The target was large ribosomal subunit protein uL6, with the sequence: MASHIGKLPIAIPAGVEVKIEGQNFSAKGAKGSDSYVVPEGITAAVEGNEIVLTAADDLRPTRAKHGLARSIMAGMVKGVHDGYSKTLEIVGTGYRAVAKGQGIEFFLGYSHTITVNPPEGITLKVTDANHVVVEGTDKQVVGQVAANIRKLRAPEPYKGKGIKYSDERILRKAGKAGK

The starting design was a 64-residue minibinder: DIQINAMKEFLKELKKQKYSDEAKEDFLYEFRKLRKKAEGMSVKLFYAKLQEIFIEVILKYEDQ

The site centred on a helical stretch of the target from Arg60 to Ile72, flanked by a strand bearing Asp34 and Tyr36 and by the segment from Asp138 to Gln144. The binder met it with its first and third helices and the loop after each. All structures and outcomes here were computed, and no affinity was measured. Each round edited the best design so far, termed the incumbent.

In the first round, glycine in place of Lys18 was computed to be flat for binding, and was not kept. This loop residue hydrogen-bonded to target Arg60 through its backbone, as did glycine, which suggested that the side chain was dispensable.

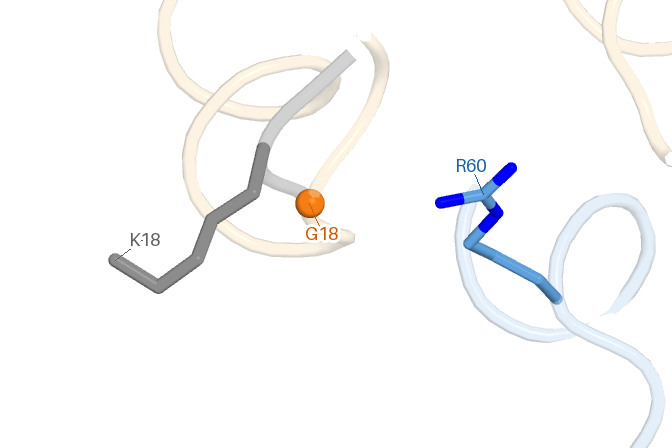
Glycine (orange) in place of Lys18 (gray), beside target Arg60 (blue). Dashes in these pictures mark polar contacts in a single prediction; only those that persist from model to model count as bonds in the text.

For leucine in place of Tyr19, the predicted verdict was strongly unfavorable. The tyrosine, in the same loop, had rested against target Arg60, and without it the binder could not be placed reliably. An aromatic face may suit arginine in a way that an aliphatic group cannot.

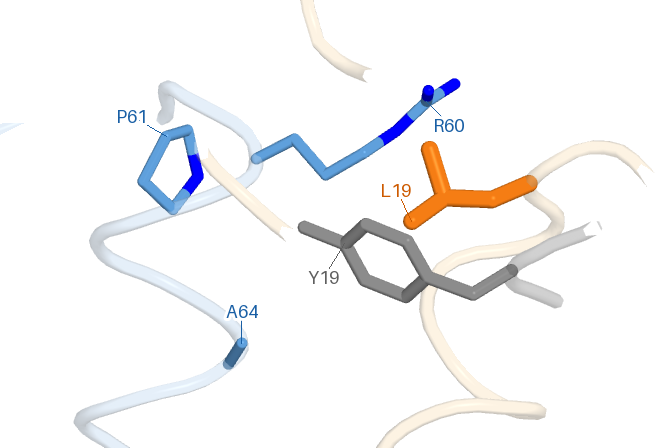
Leucine in place of Tyr19, with target Arg60, Pro61 and Ala64.

The variant with methionine in place of Phe10 was predicted to perform on par with the incumbent, which stood. Both side chains reached from the first helix to target Leu68, so hydrophobic bulk seemed sufficient there without a ring.

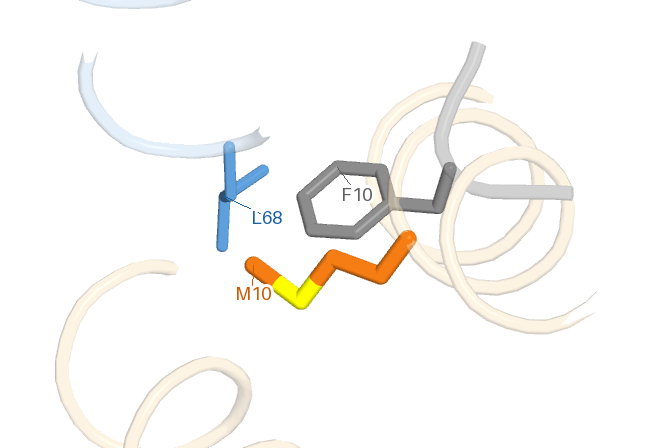
Methionine in place of Phe10, with target Leu68.

Round four combined lysine in place of Glu9, glutamate in place of Tyr19, alanine in place of Leu59 and phenylalanine in place of Tyr61, and was computed to be strongly negative for binding. Glu9 had lacked a steady partner, Leu59 had touched target Pro61, and Tyr19 and the backbone of Tyr61 had engaged target Arg60. No dependable complex emerged. Losing Tyr19 was a plausible cause, given round two, but the edits were not separated.

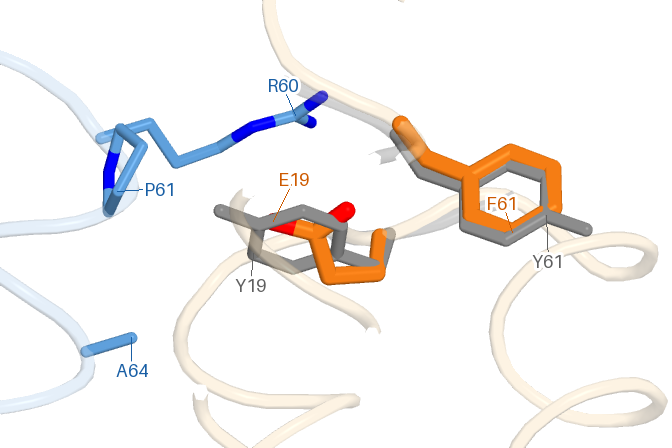
Glutamate in place of Tyr19 and phenylalanine in place of Tyr61, laid onto the earlier pose, with target Arg60, Pro61 and Ala64.

For arginine in place of Tyr47, the predicted verdict was favorable, and the variant became the incumbent. The tyrosine, on the third helix, had only grazed target Gln140. Arginine hydrogen-bonded to that residue and formed a salt bridge with target Asp138. Its long, positively charged side chain apparently suited this polar patch better than the ring had.

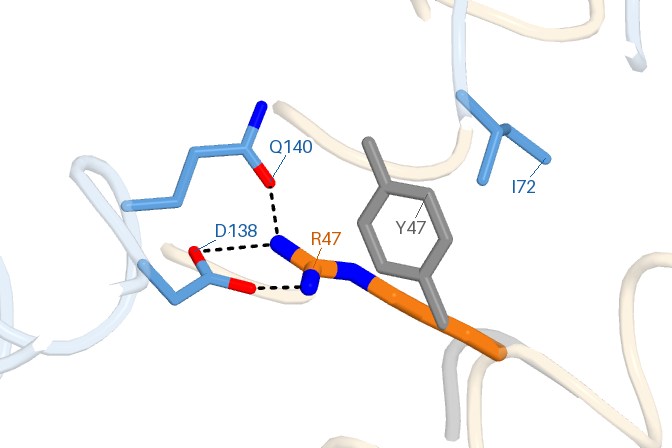
Arginine in place of Tyr47, with target Ile72, Asp138 and Gln140.

A variant with lysine in place of Glu13, arginine in place of Tyr19, tyrosine in place of Lys44 and methionine in place of Ile55 was predicted to perform far worse than the incumbent. Its position on the target was uncertain. Previously, Glu13 had lain against target Ala64 and Gly67, and Lys44 had formed a salt bridge with target Asp34. Removing that charge pair could have hurt, as could exchanging Tyr19 for a positive charge near target Arg60, but no single edit could be blamed.

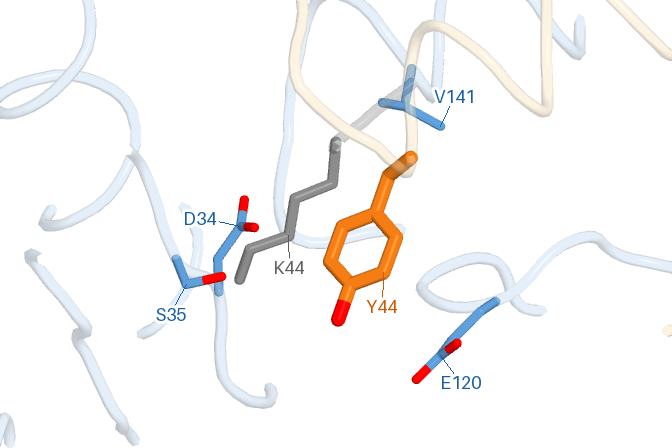
Tyrosine in place of Lys44, with target Asp34, Ser35, Glu120 and Val141.

Arginine in place of Ile55 was computed to be strongly negative for binding. This third-helix isoleucine had made only glancing contact with target Pro39 and Lys65. Arginine still brushed the proline, and binder Glu9 gained a hydrogen bond to target Ser71. These contacts did not explain so large a decline.

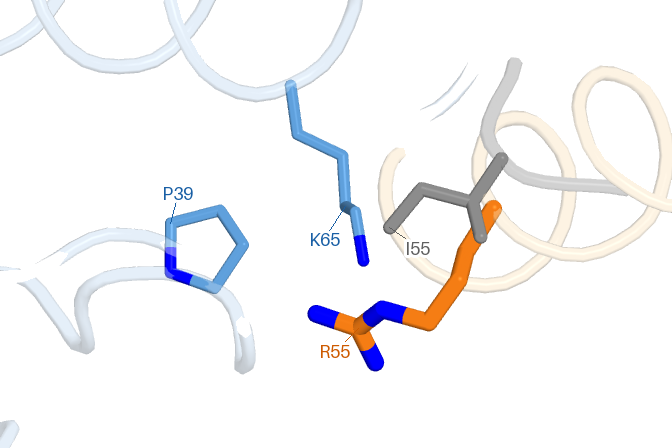
Arginine in place of Ile55, with target Pro39 and Lys65.

For glutamate in place of Lys18, tyrosine in place of Arg47, isoleucine in place of Gln51 and aspartate in place of Ile55, the joint predicted verdict was strongly unfavorable. The binder found no reliable placement. The set undid the edit of round five and removed the amide of Gln51, a residue that had hydrogen-bonded to target Tyr36 and lain against target Leu68. Each edit's share remained unknown.

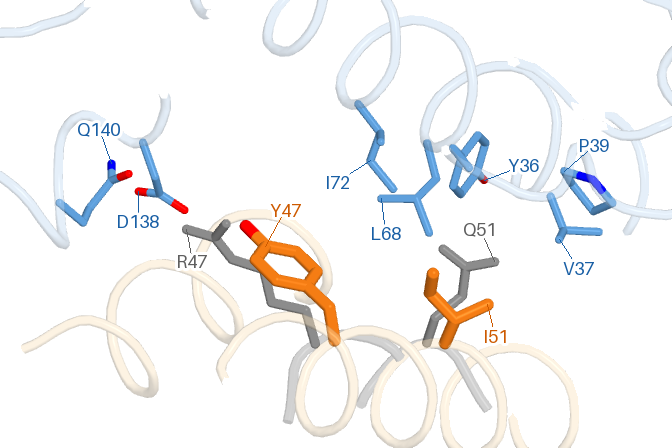
Isoleucine in place of Gln51 and tyrosine in place of Arg47, with target residues including Tyr36, Leu68, Asp138 and Gln140.

The variant with isoleucine in place of Phe54 was predicted to perform far worse than the incumbent. The third-helix ring had covered target Ala64 and Leu68, whereas isoleucine gave no trustworthy complex. Hydrophobicity alone thus seemed insufficient, perhaps because the shorter, branched side chain could not span the same surface.

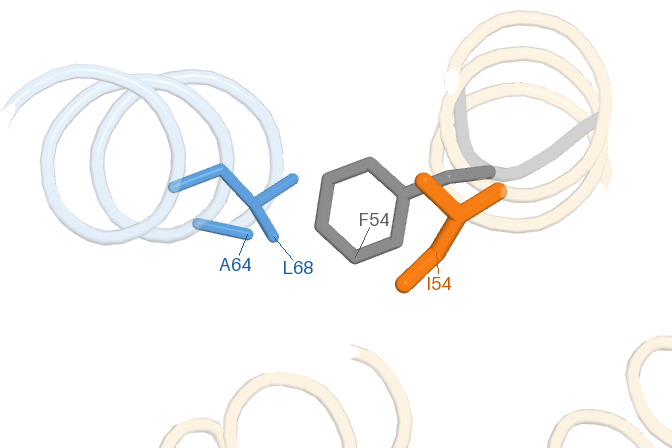
Isoleucine in place of Phe54, with target Ala64 and Leu68.

Serine in place of Ile58 was computed to be flat for binding, leaving the incumbent unchanged. One turn beyond Phe54, the isoleucine had contacted target Pro61, Ala64 and Lys65. The small, polar serine kept only the proline contact, implying that the others contributed little.

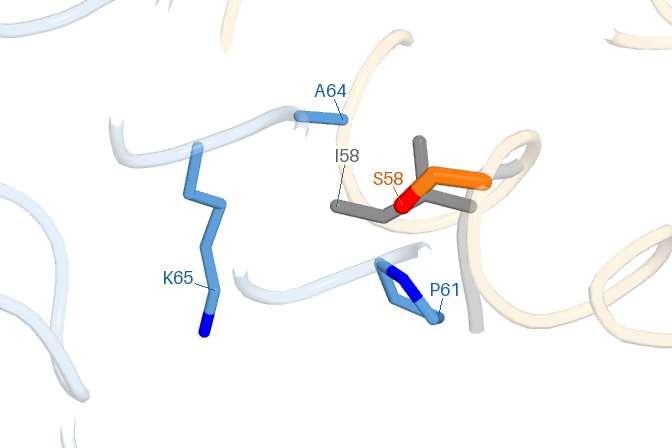
Serine in place of Ile58, with target Pro61, Ala64 and Lys65.

For glycine in place of Ile55, the predicted verdict was strongly unfavorable. Light contact with target Pro39 and Lys65 gave way to an uncertain binding arrangement. Since both arginine and glycine fared badly, a compact hydrophobic side chain may have been needed to seat the third helix, although the contacts did not establish this.

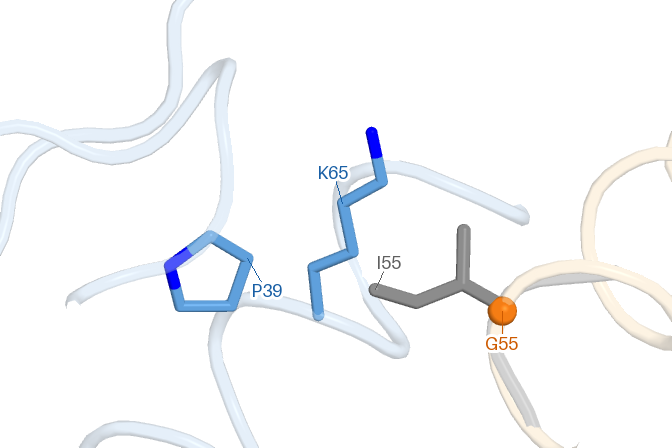
Glycine in place of Ile55, laid onto the earlier pose, with target Pro39 and Lys65.

The variant with threonine in place of Ile2 was predicted to match the incumbent, and was not kept. Near the start of the first helix, isoleucine had lain against target Val141 and Gln144. Threonine met target Gln140 and Gln144 and hydrogen-bonded to the latter, possibly offsetting the lost hydrophobic contact.

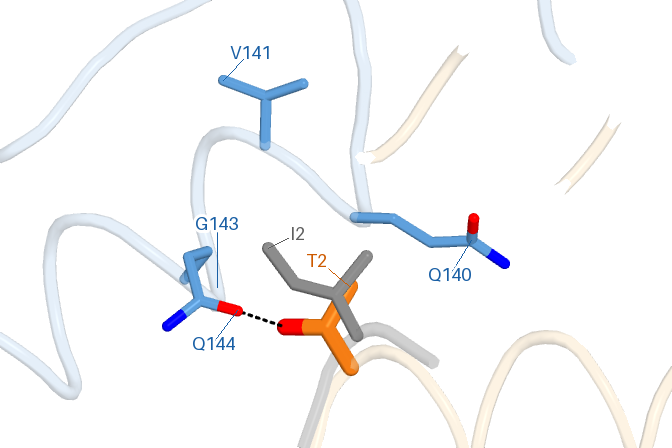
Threonine in place of Ile2, with target Gln140, Val141, Gly143 and Gln144.

Leucine in place of Glu13 was computed to be flat for binding, and the incumbent stood. The contacts of this first-helix position shifted from target Ala64 and Gly67 to target Gly67 and Leu68. The charge appeared unnecessary, and added hydrophobicity brought no evident gain.

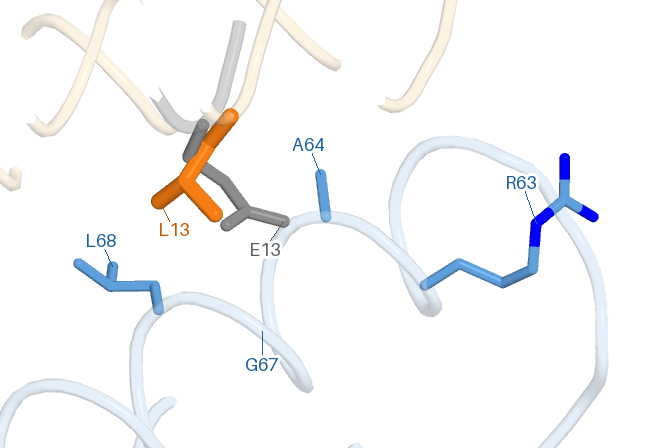
Leucine in place of Glu13, with target Arg63, Ala64, Gly67 and Leu68.

For isoleucine in place of Ala6, glutamate in place of Gln17, glycine in place of Lys18 and serine in place of Ile58, the predicted verdict was favorable, and all four were carried forward. On the first helix, Ile6 settled against target Gln140, which alanine had scarcely reached, and Glu17 turned a hydrogen bond with target Arg63 into a salt bridge. Ser58 touched only target Pro61, and backbone hydrogen bonds from binder positions 17, 18, 61 and 62 to target Arg60 dropped away. The glycine and serine had each been neutral alone, which pointed toward the two first-helix edits without isolating either.

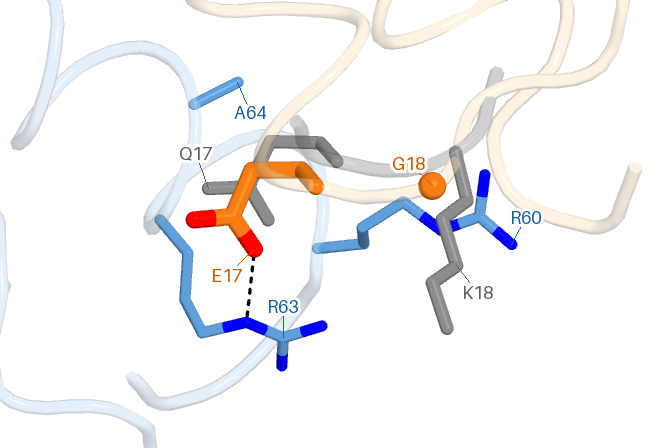
Glutamate in place of Gln17 and glycine in place of Lys18, with target Arg60, Arg63 and Ala64.

The variant with aspartate in place of Asn5 was predicted to perform better than the incumbent, and replaced it. The first-helix asparagine had skimmed target Gln140, while aspartate had no steady partner. Elsewhere, binder Glu9 gained a hydrogen bond to target Gln140, binder Arg47 recovered one to the same residue, and the backbone of Gly18 bonded to target Arg60. Binder Lys44 lost its bond to the backbone of target Ser35. The benefit was presumably indirect.

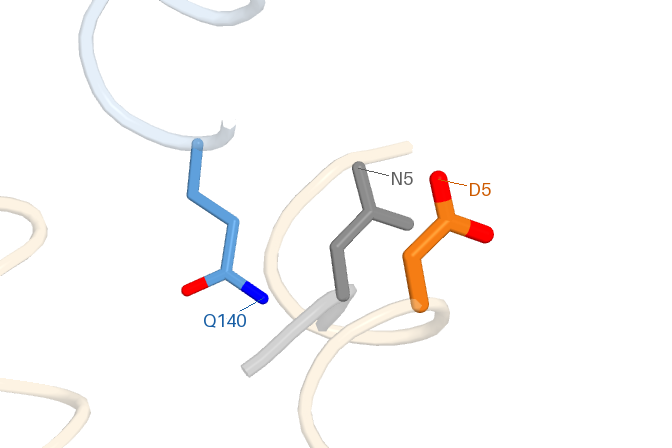
Aspartate in place of Asn5, with target Gln140.

This variant was the best overall, predicted to bind far better than the starting design and through a confidently modelled interface. It carried Asp5, Ile6, Glu17, Gly18, Arg47 and Ser58, in the sequence: DIQIDIMKEFLKELKKEGYSDEAKEDFLYEFRKLRKKAEGMSVKLFRAKLQEIFIEVSLKYEDQ

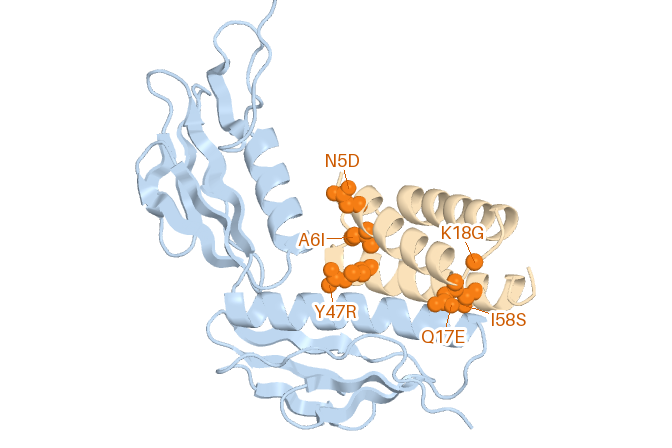
The final complex, with the target pale blue, the binder pale orange and side chains that differ from the start as orange spheres.

The predictions favored a binder with aromatic side chains at two positions, Tyr19 against target Arg60 and Phe54 over target Ala64 and Leu68, together with isoleucine at position 55. They also favored complementary charge, most clearly Arg47 facing target Asp138. Glu17 facing target Arg63 and Lys7, and Ile6 on target Gln140, were supported only as part of a group, while Asp5 helped without steady contact. Lys44 and Gln51 kept their polar bonds to target Asp34 and Tyr36 but were never edited alone. Binder positions 2, 10, 13, 18 and 58 tolerated the single edits tried. The edits to avoid were those that exchanged the ring at position 19 or 54 for an aliphatic side chain, or replaced Ile55 with a charged residue or glycine.